The target is elongation factor 1-beta from candidate division MSBL1.

Target sequence: MSEVAVTLQIMPDGTEIDLDKLEEKVKKAIEVESLKREPVAFGLESLRVITVIPDASGGTDKIEEKILAIDGVQNVKVTDVRRLL

Starting minibinder: PSAEELLEMIKRLVDILKKEQGRGEPSEEFEELFDEFIRKLKEFAKNPELFRKVMRSFQIDMIAKGVDESPPLVKKFLERLKELKREIEEEN

Backbone model:
Amino acid sequence: MSEVAVTLQIMPDGTEIDLDKLEEKVKKAIEVESLKREPVAFGLESLRVITVIPDASGGTDKIEEKILAIDGVQNVKVTDVRRLL
Amino acid sequence: PSAEELLEMIKRLVDILKKEQGRGEPSEEFEELFDEFIRKLKEFAKNPELFRKVMRSFQIDMIAKGVDESPPLVKKFLERLKELKREIEEEN
């Protein structure tokens, strides 16, 4: 079975968003292999998430849609895609 | 060896790869540690799920630390991991 590791950068709506709760919602929505907070501006942090999905044409669209549907998420960007051994 | 020991070895190997990925040849430090890692990882061959999780952790740590797979040195060691996986799958 061929699997792909996808790295996402998740931007919260603003500094008032509770990142502990946002992380919980992300973990419920997708499989999380790694999650880190990264500073992006004064007081604002993004989430850097690595997830694993089956290799498929256009496969990242579904996980992007799931993340965008989470209340408190402003934006999601795919920053890395790699096939796993 | 324990899974925690293997995960710690992965951290060290990936840290070295990050520093050395542009080199034409691996350092002696890296080769020795990688050979030991392979030897210990083979001891997990009879637990396929654990073996697969440890293998996956190597690539996940590479991604987390920004180590690309394109440099020839990195490809060389990824190919060695792929060969090990194939060998274990053929024995089962």
């Amino acid at each position: 079975m061929s699997e792909v590791a996808v790295t996402l950068q998740i931007m919260p709506d603003g500094t008032e968003i509770d990142l502990d709760k946002l992380e919980e919602k992300v973990k419920k929505a997708i499989e999380v292999e790694s999650l880190k907070r990264e500073p992006v501006a004064f007081g604002l942090e993004s989430l850097r998430v690595i997830t694993v999905i089956p290799d498929a044409s256009g496969g990242t669209d579904k996980i992007e849609e799931k993340i965008l549907a989470i209340d408190g998420v402003q934006n999601v960007k795919v920053t890395d895609v790699r096939r796993l051994l | 060896p324990s899974a925690e020991e293997l995960l710690e070895m992965i951290k060290r190997l990936v840290d070295i790869l990050k520093k050395e990925q542009g080199r034409g040849e691996p350092s002696e430090e890296f080769e020795e540690l990688f050979d030991e890692f392979i030897r210990k990882l083979k001891e997990f061959a009879k637990n396929p799920e654990l073996f697969r999780k440890v293998m996956r952790s190597f690539q996940i740590d590479m991604i987390a630390k920004g180590v690309d797979e394109s440099p020839p040195l990195v490809k060389k060691f990824l190919e060695r991991l792929k060969e090990l996986k194939r060998e274990i799958e053929e024995e089962n």

All structures and binding changes here are computed predictions, not measurements.

Is the combined effect of Q59F, A64D, L78V and K82W on affinity positive, negative or null? Strongly negative, by prediction. In the starting design, the first template, Gln59 on helix 3 hydrogen-bonds to the backbone of target Arg83 and Leu85, which a phenylalanine side chain cannot do. That may matter, but the mutant has no reliable placement, so no single mutation can be blamed.

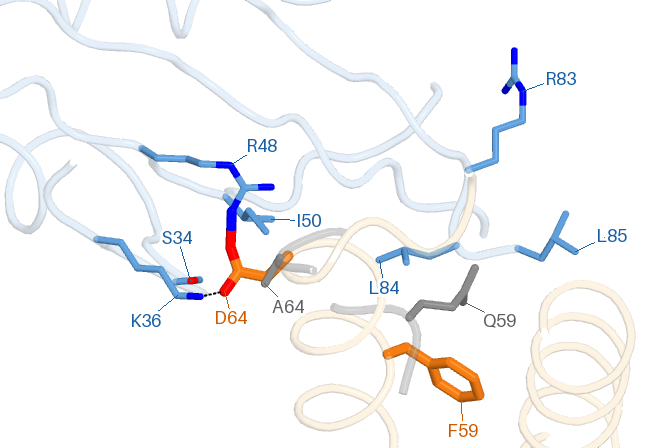
A64D and Q59F near target Lys36, Arg83 and Leu85, with old side chains gray, new ones orange and target residues blue. Throughout, dashed lines are the polar contacts of just the one model drawn; only those that persist from model to model count as bonds in the text.

How would Q59D, I60F, D68Y and L78V change the interaction? They are predicted to weaken it greatly. The template's Ile60 rests against target Glu33 and Ile50. A bulkier ring there, beside an altered position 59, may fit poorly, although the modelled complex is too uncertain to tell.

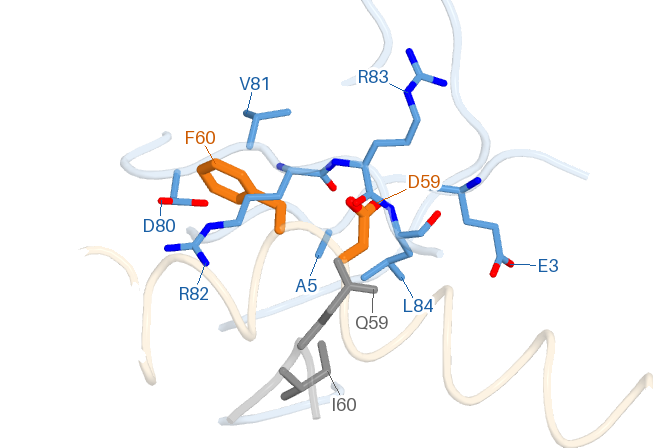
I60F and Q59D, overlaid on the template's pose, near target Ala5, Arg83 and Leu84.

Would a mutant with V67P and L81N bind better or worse than the template? Far worse, in the prediction, with no dependable binding mode. The backbone of binder Val67 hydrogen-bonds to target Arg82, and proline might distort this loop. Asparagine also replaces a hydrophobic helix 4 side chain that meets target Leu85.

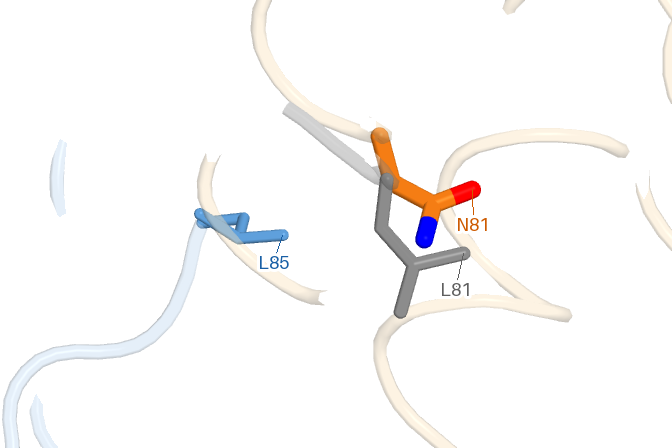
L81N beside target Leu85.

How do Q59W and D68N look for binding? Very poor: predicted binding falls sharply. Binder Trp59 still lies against target Leu84 and Leu85 but loses glutamine's hydrogen bonds to the target backbone. Binder Glu69 and Leu81 also lose their packing. Since position 68 only grazes target Arg82 before and after, Q59W is the likelier cause.

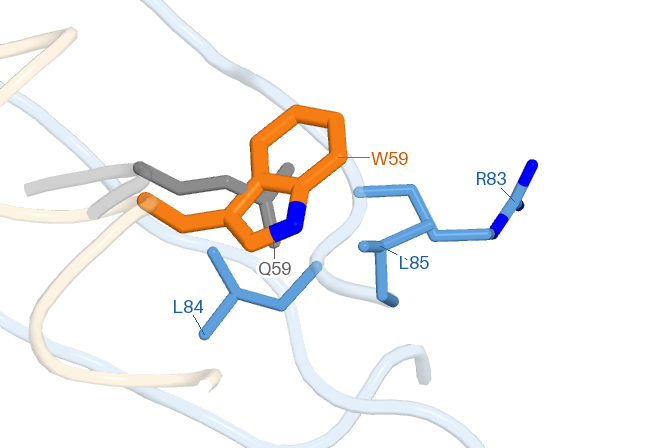
Q59W beside target Arg83, Leu84 and Leu85.

How does a mutant with I63Q and V67Q fare against the template? It is predicted to fare worse. Binder Gln63 keeps isoleucine's contacts with target Ile50 and Arg82 and adds hydrogen bonds to target Thr7 and the Ala5 backbone. Position 67 keeps its backbone bond, while binder Leu81 leaves target Leu85. The new bonds may not repay the cost of burying a polar amide.

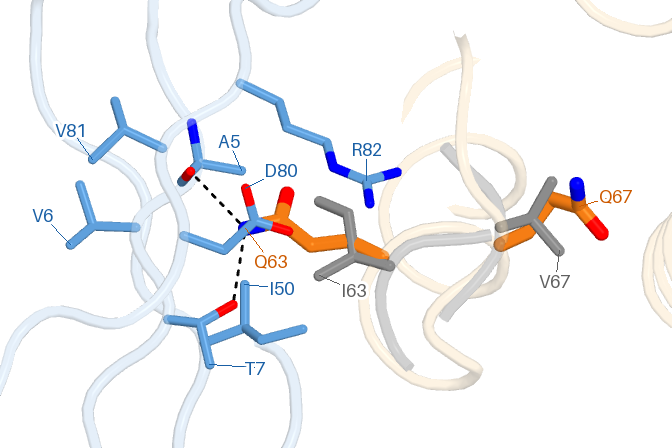
I63Q and V67Q near target Ala5, Thr7, Ile50 and Arg82.

With R56P, E69R, L78N and K82L, does the binder hold on any differently? Yes, its predicted hold is much weaker. Binder Arg56's salt bridges to target Glu3 and Glu33 vanish, and proline may disturb helix 3, where Ile60 loses target Ile50. Binder Arg69 pairs with target Asp80 but sits near the like charge of target Arg82.

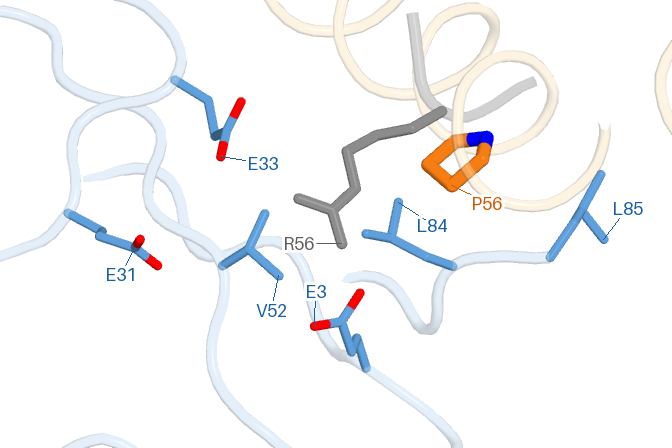
R56P near target Glu3, Glu33 and Val52.

Is the effect of R56S, Q59E, A64E and V67P on affinity positive, negative or null? The predicted effect is very negative. Serine cannot reproduce the salt bridges of binder Arg56, and glutamate lacks the hydrogen-bond donor of binder Gln59. Without a trustworthy pose, the individual effects remain unresolved.

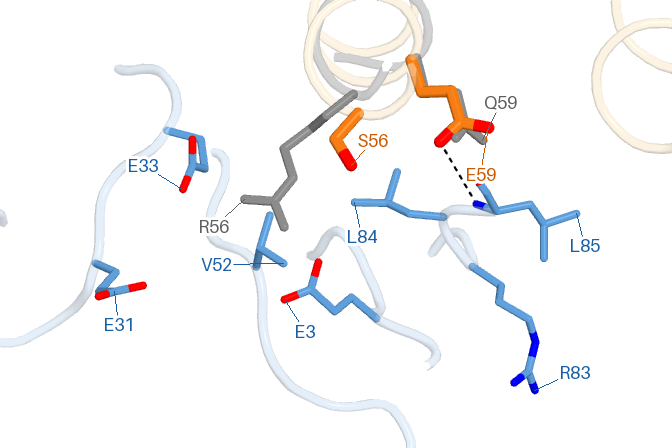
Q59E and R56S near target Glu3, Glu33, Arg83 and Leu85.

How would Q59M, D68E, L78F and L81Q change the interaction? They are expected to weaken it severely. Methionine approximates binder Gln59 in size but lacks its amide, and L81Q makes a contact with target Leu85 polar. Either could contribute, though the mutant cannot be placed reliably.

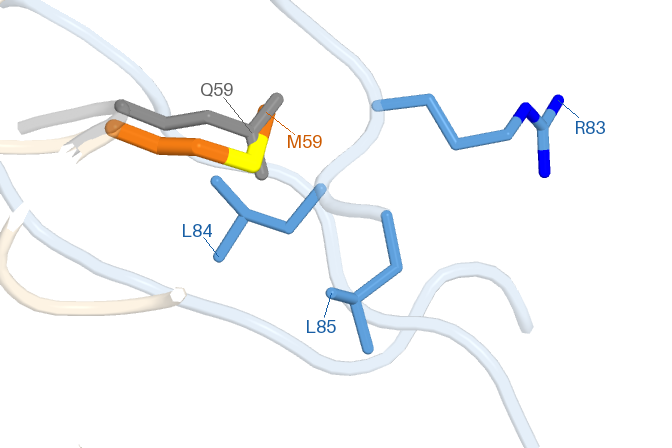
Q59M beside target Arg83, Leu84 and Leu85.

Would a mutant with I60Y, E69R, L78E and L81A bind better or worse? Much worse, as modelled. Tyrosine may crowd target Ile50, arginine may repel target Arg82, and alanine offers target Leu85 less surface. These are conjectures, since the new arrangement is uncertain.

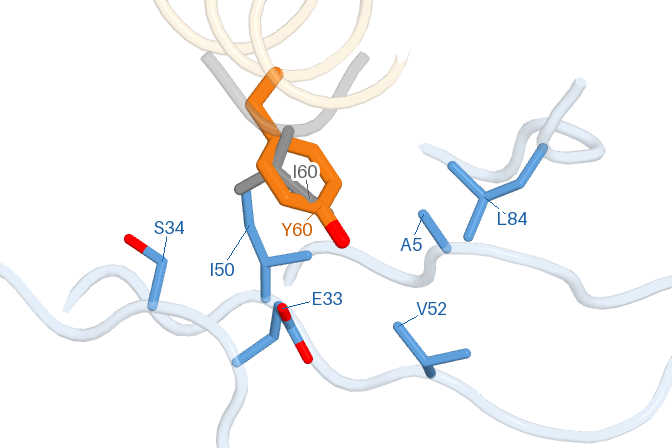
I60Y near target Glu33, Ile50 and Val52.

How do K42R and A64E look for binding? Promising: predicted binding improves, and this mutant becomes the template. Binder Ala64 only brushes target Lys36 and Ile50, whereas the longer, charged Glu64 forms a salt bridge with that lysine and a hydrogen bond to target Ser34. Binder Arg56 also gains contact with target Leu84. Position 42 makes no lasting target contact, so A64E probably drives the gain, though it is not tested alone. Its earlier companions may have masked its value.

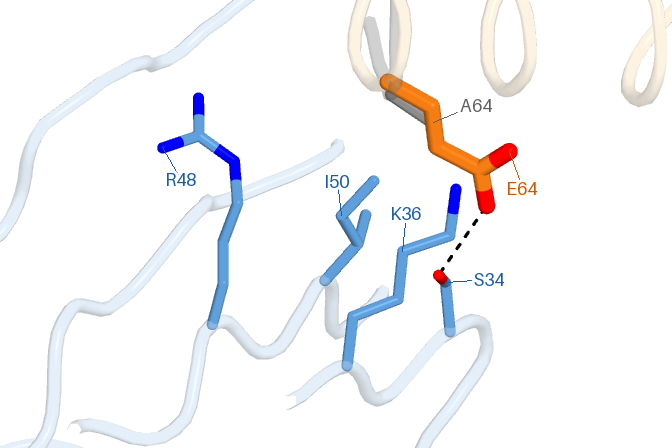
A64E near target Ser34, Lys36 and Ile50.

If we add L50E, D61L, K82E and E83R, how does the mutant fare? It is predicted to fare better, and becomes the new template. The contacts at these sites do not explain why: binder positions 50, 61 and 83 have no persistent target partner, and Glu82 merely skims target Leu85, where lysine packed. Binder Gln59 and Leu81 also stop packing against that leucine. An indirect effect is possible, as binder Arg56 now also pairs with target Glu31, and binder Glu69 with target Arg82.

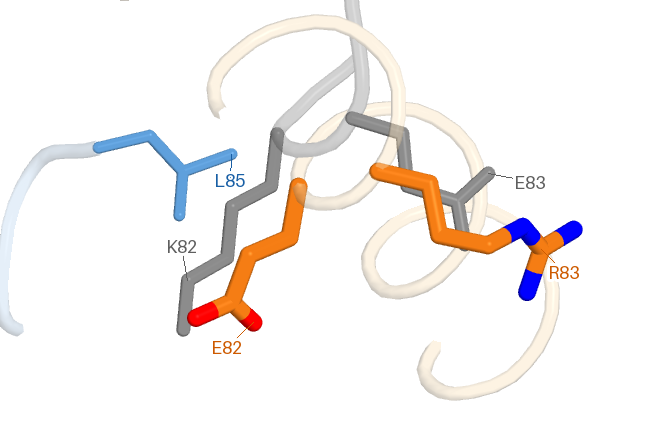
K82E and E83R with target Leu85.

With Q59F, I60N, E64Y and V67Y, does the binder hold on any differently? Yes, it is predicted to lose much of its hold, and no clear pose emerges. The mutations remove binder Gln59's amide, Ile60's hydrophobic side chain and the carboxylate that bonds to target Ser34, so several losses may add up.

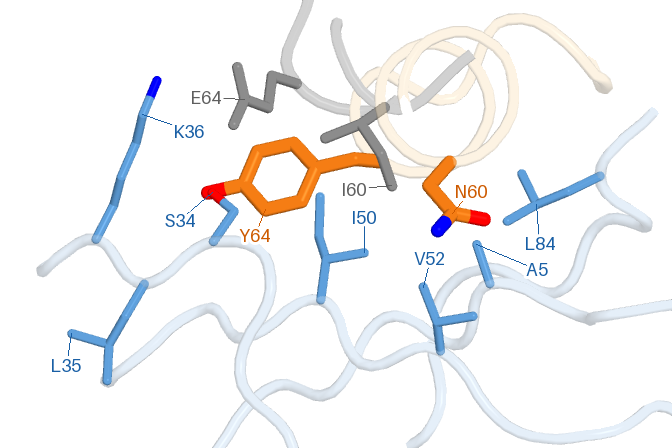
E64Y and I60N, overlaid on the template's pose, near target Ser34, Lys36 and Ile50.

Is the effect of S57P and E69D on affinity positive, negative or null? Roughly null, by prediction, so the template stays. Binder Asp69 still touches target Arg82 but loses the salt bridge, while packing elsewhere shows both gains and losses. Position 57 has no regular target contact, which may help explain why proline is tolerated despite sitting in a helix.

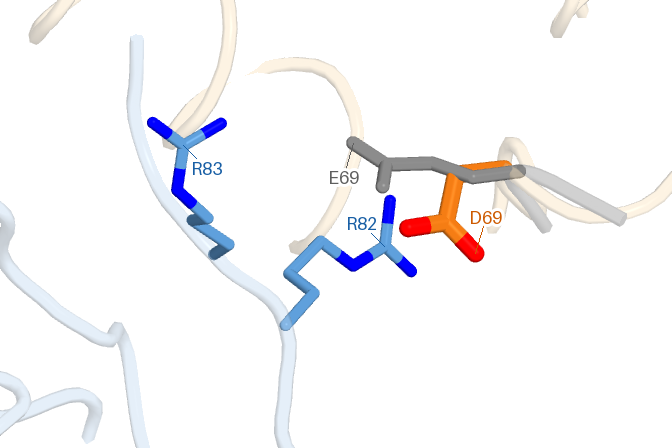
E69D beside target Arg82 and Arg83.

How would R56S and Q59D change the interaction? They would greatly weaken it, according to the prediction. Binder Ser56 no longer engages the acidic patch of target Glu3, Glu31 and Glu33. Binder Asp59 keeps a bond to the backbone of target Leu85 but loses that to Arg83. Both losses plausibly matter, and a more negative helix probably suits this patch poorly.

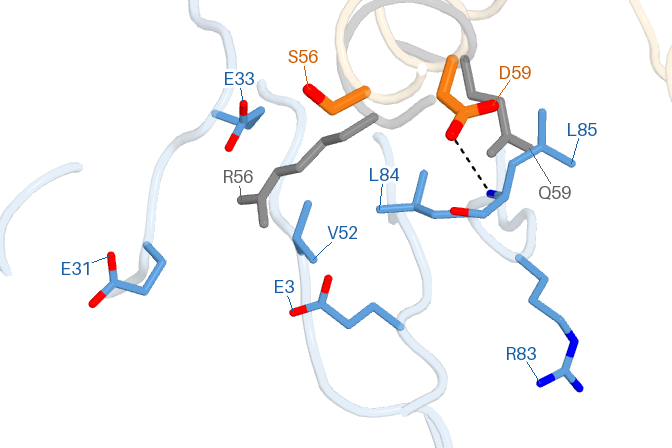
Q59D and R56S near target Glu3, Glu31, Glu33 and Arg83.

Would a mutant with I60V and E69D bind better or worse? Neither: predicted binding is about the same, and the template is kept. Binder Val60, smaller but still branched and hydrophobic, preserves the contacts with target Glu33 and Ile50. Binder Asp69 again gives up the salt bridge to target Arg82, suggesting that it is dispensable.

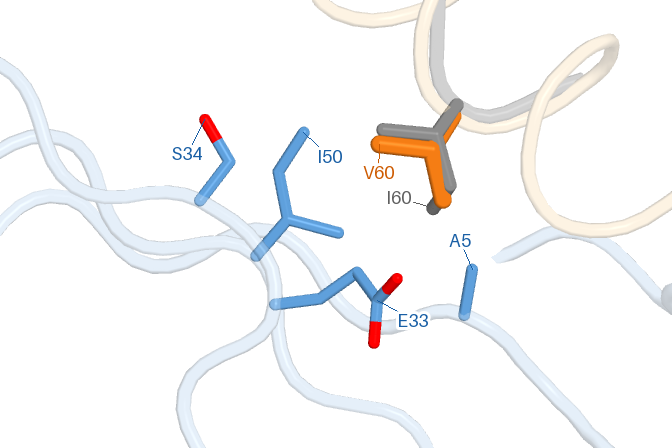
I60V near target Glu33 and Ile50.

How do R56Y and E69Y look for binding? Very poor, with a large predicted drop. Binder Tyr56 hydrogen-bonds to target Glu3 but has no positive charge for the acidic patch, the likely main loss. Binder Gln59 also loses its bond to target Arg83, and binder Ile60 its contact with target Glu33. New links from binder Tyr69 to the target's Arg83 backbone and from binder Arg52 to target Glu3 do not compensate.

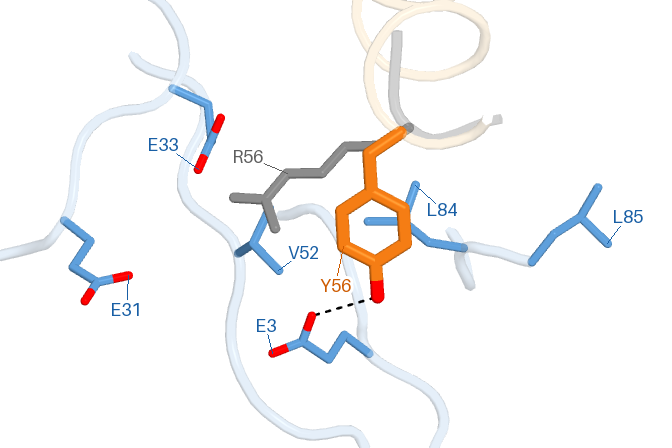
R56Y near target Glu3, Glu31, Glu33 and Leu84.

The best design overall carries K42R, L50E, D61L, A64E, K82E and E83R, and is predicted to bind better than the start: PSAEELLEMIKRLVDILKKEQGRGEPSEEFEELFDEFIRKLREFAKNPEEFRKVMRSFQILMIEKGVDESPPLVKKFLERLERLKREIEEEN

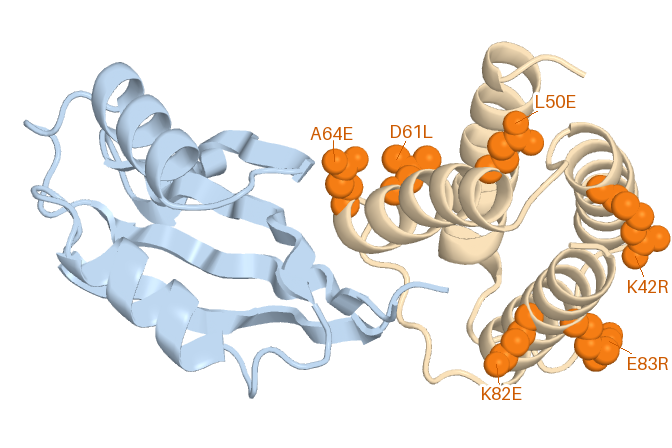
The final complex, with the target pale blue, the binder pale orange and side chains that differ from the start as orange spheres.

The predictions favor a binder whose helix 3 carries the interface: a positive Arg56 facing the target's glutamates, a Gln59 amide bonding to the backbone of target Arg83 and Leu85, and Glu64 reaching target Ser34. Against target Ile50 they favor branched hydrophobic side chains, isoleucine or valine at binder position 60 and isoleucine at 63. Around this core, binder Met55 and Lys85 meet target Leu85, while the binder's Val67 backbone and a glutamate or aspartate at 69 meet target Arg82.

The predictions argue against removing the charge at binder position 56 or replacing Gln59, and more tentatively against aromatic rings at 60, a polar residue at 63 and proline at 67. Because every mutant combines mutations, each of these preferences is an inference.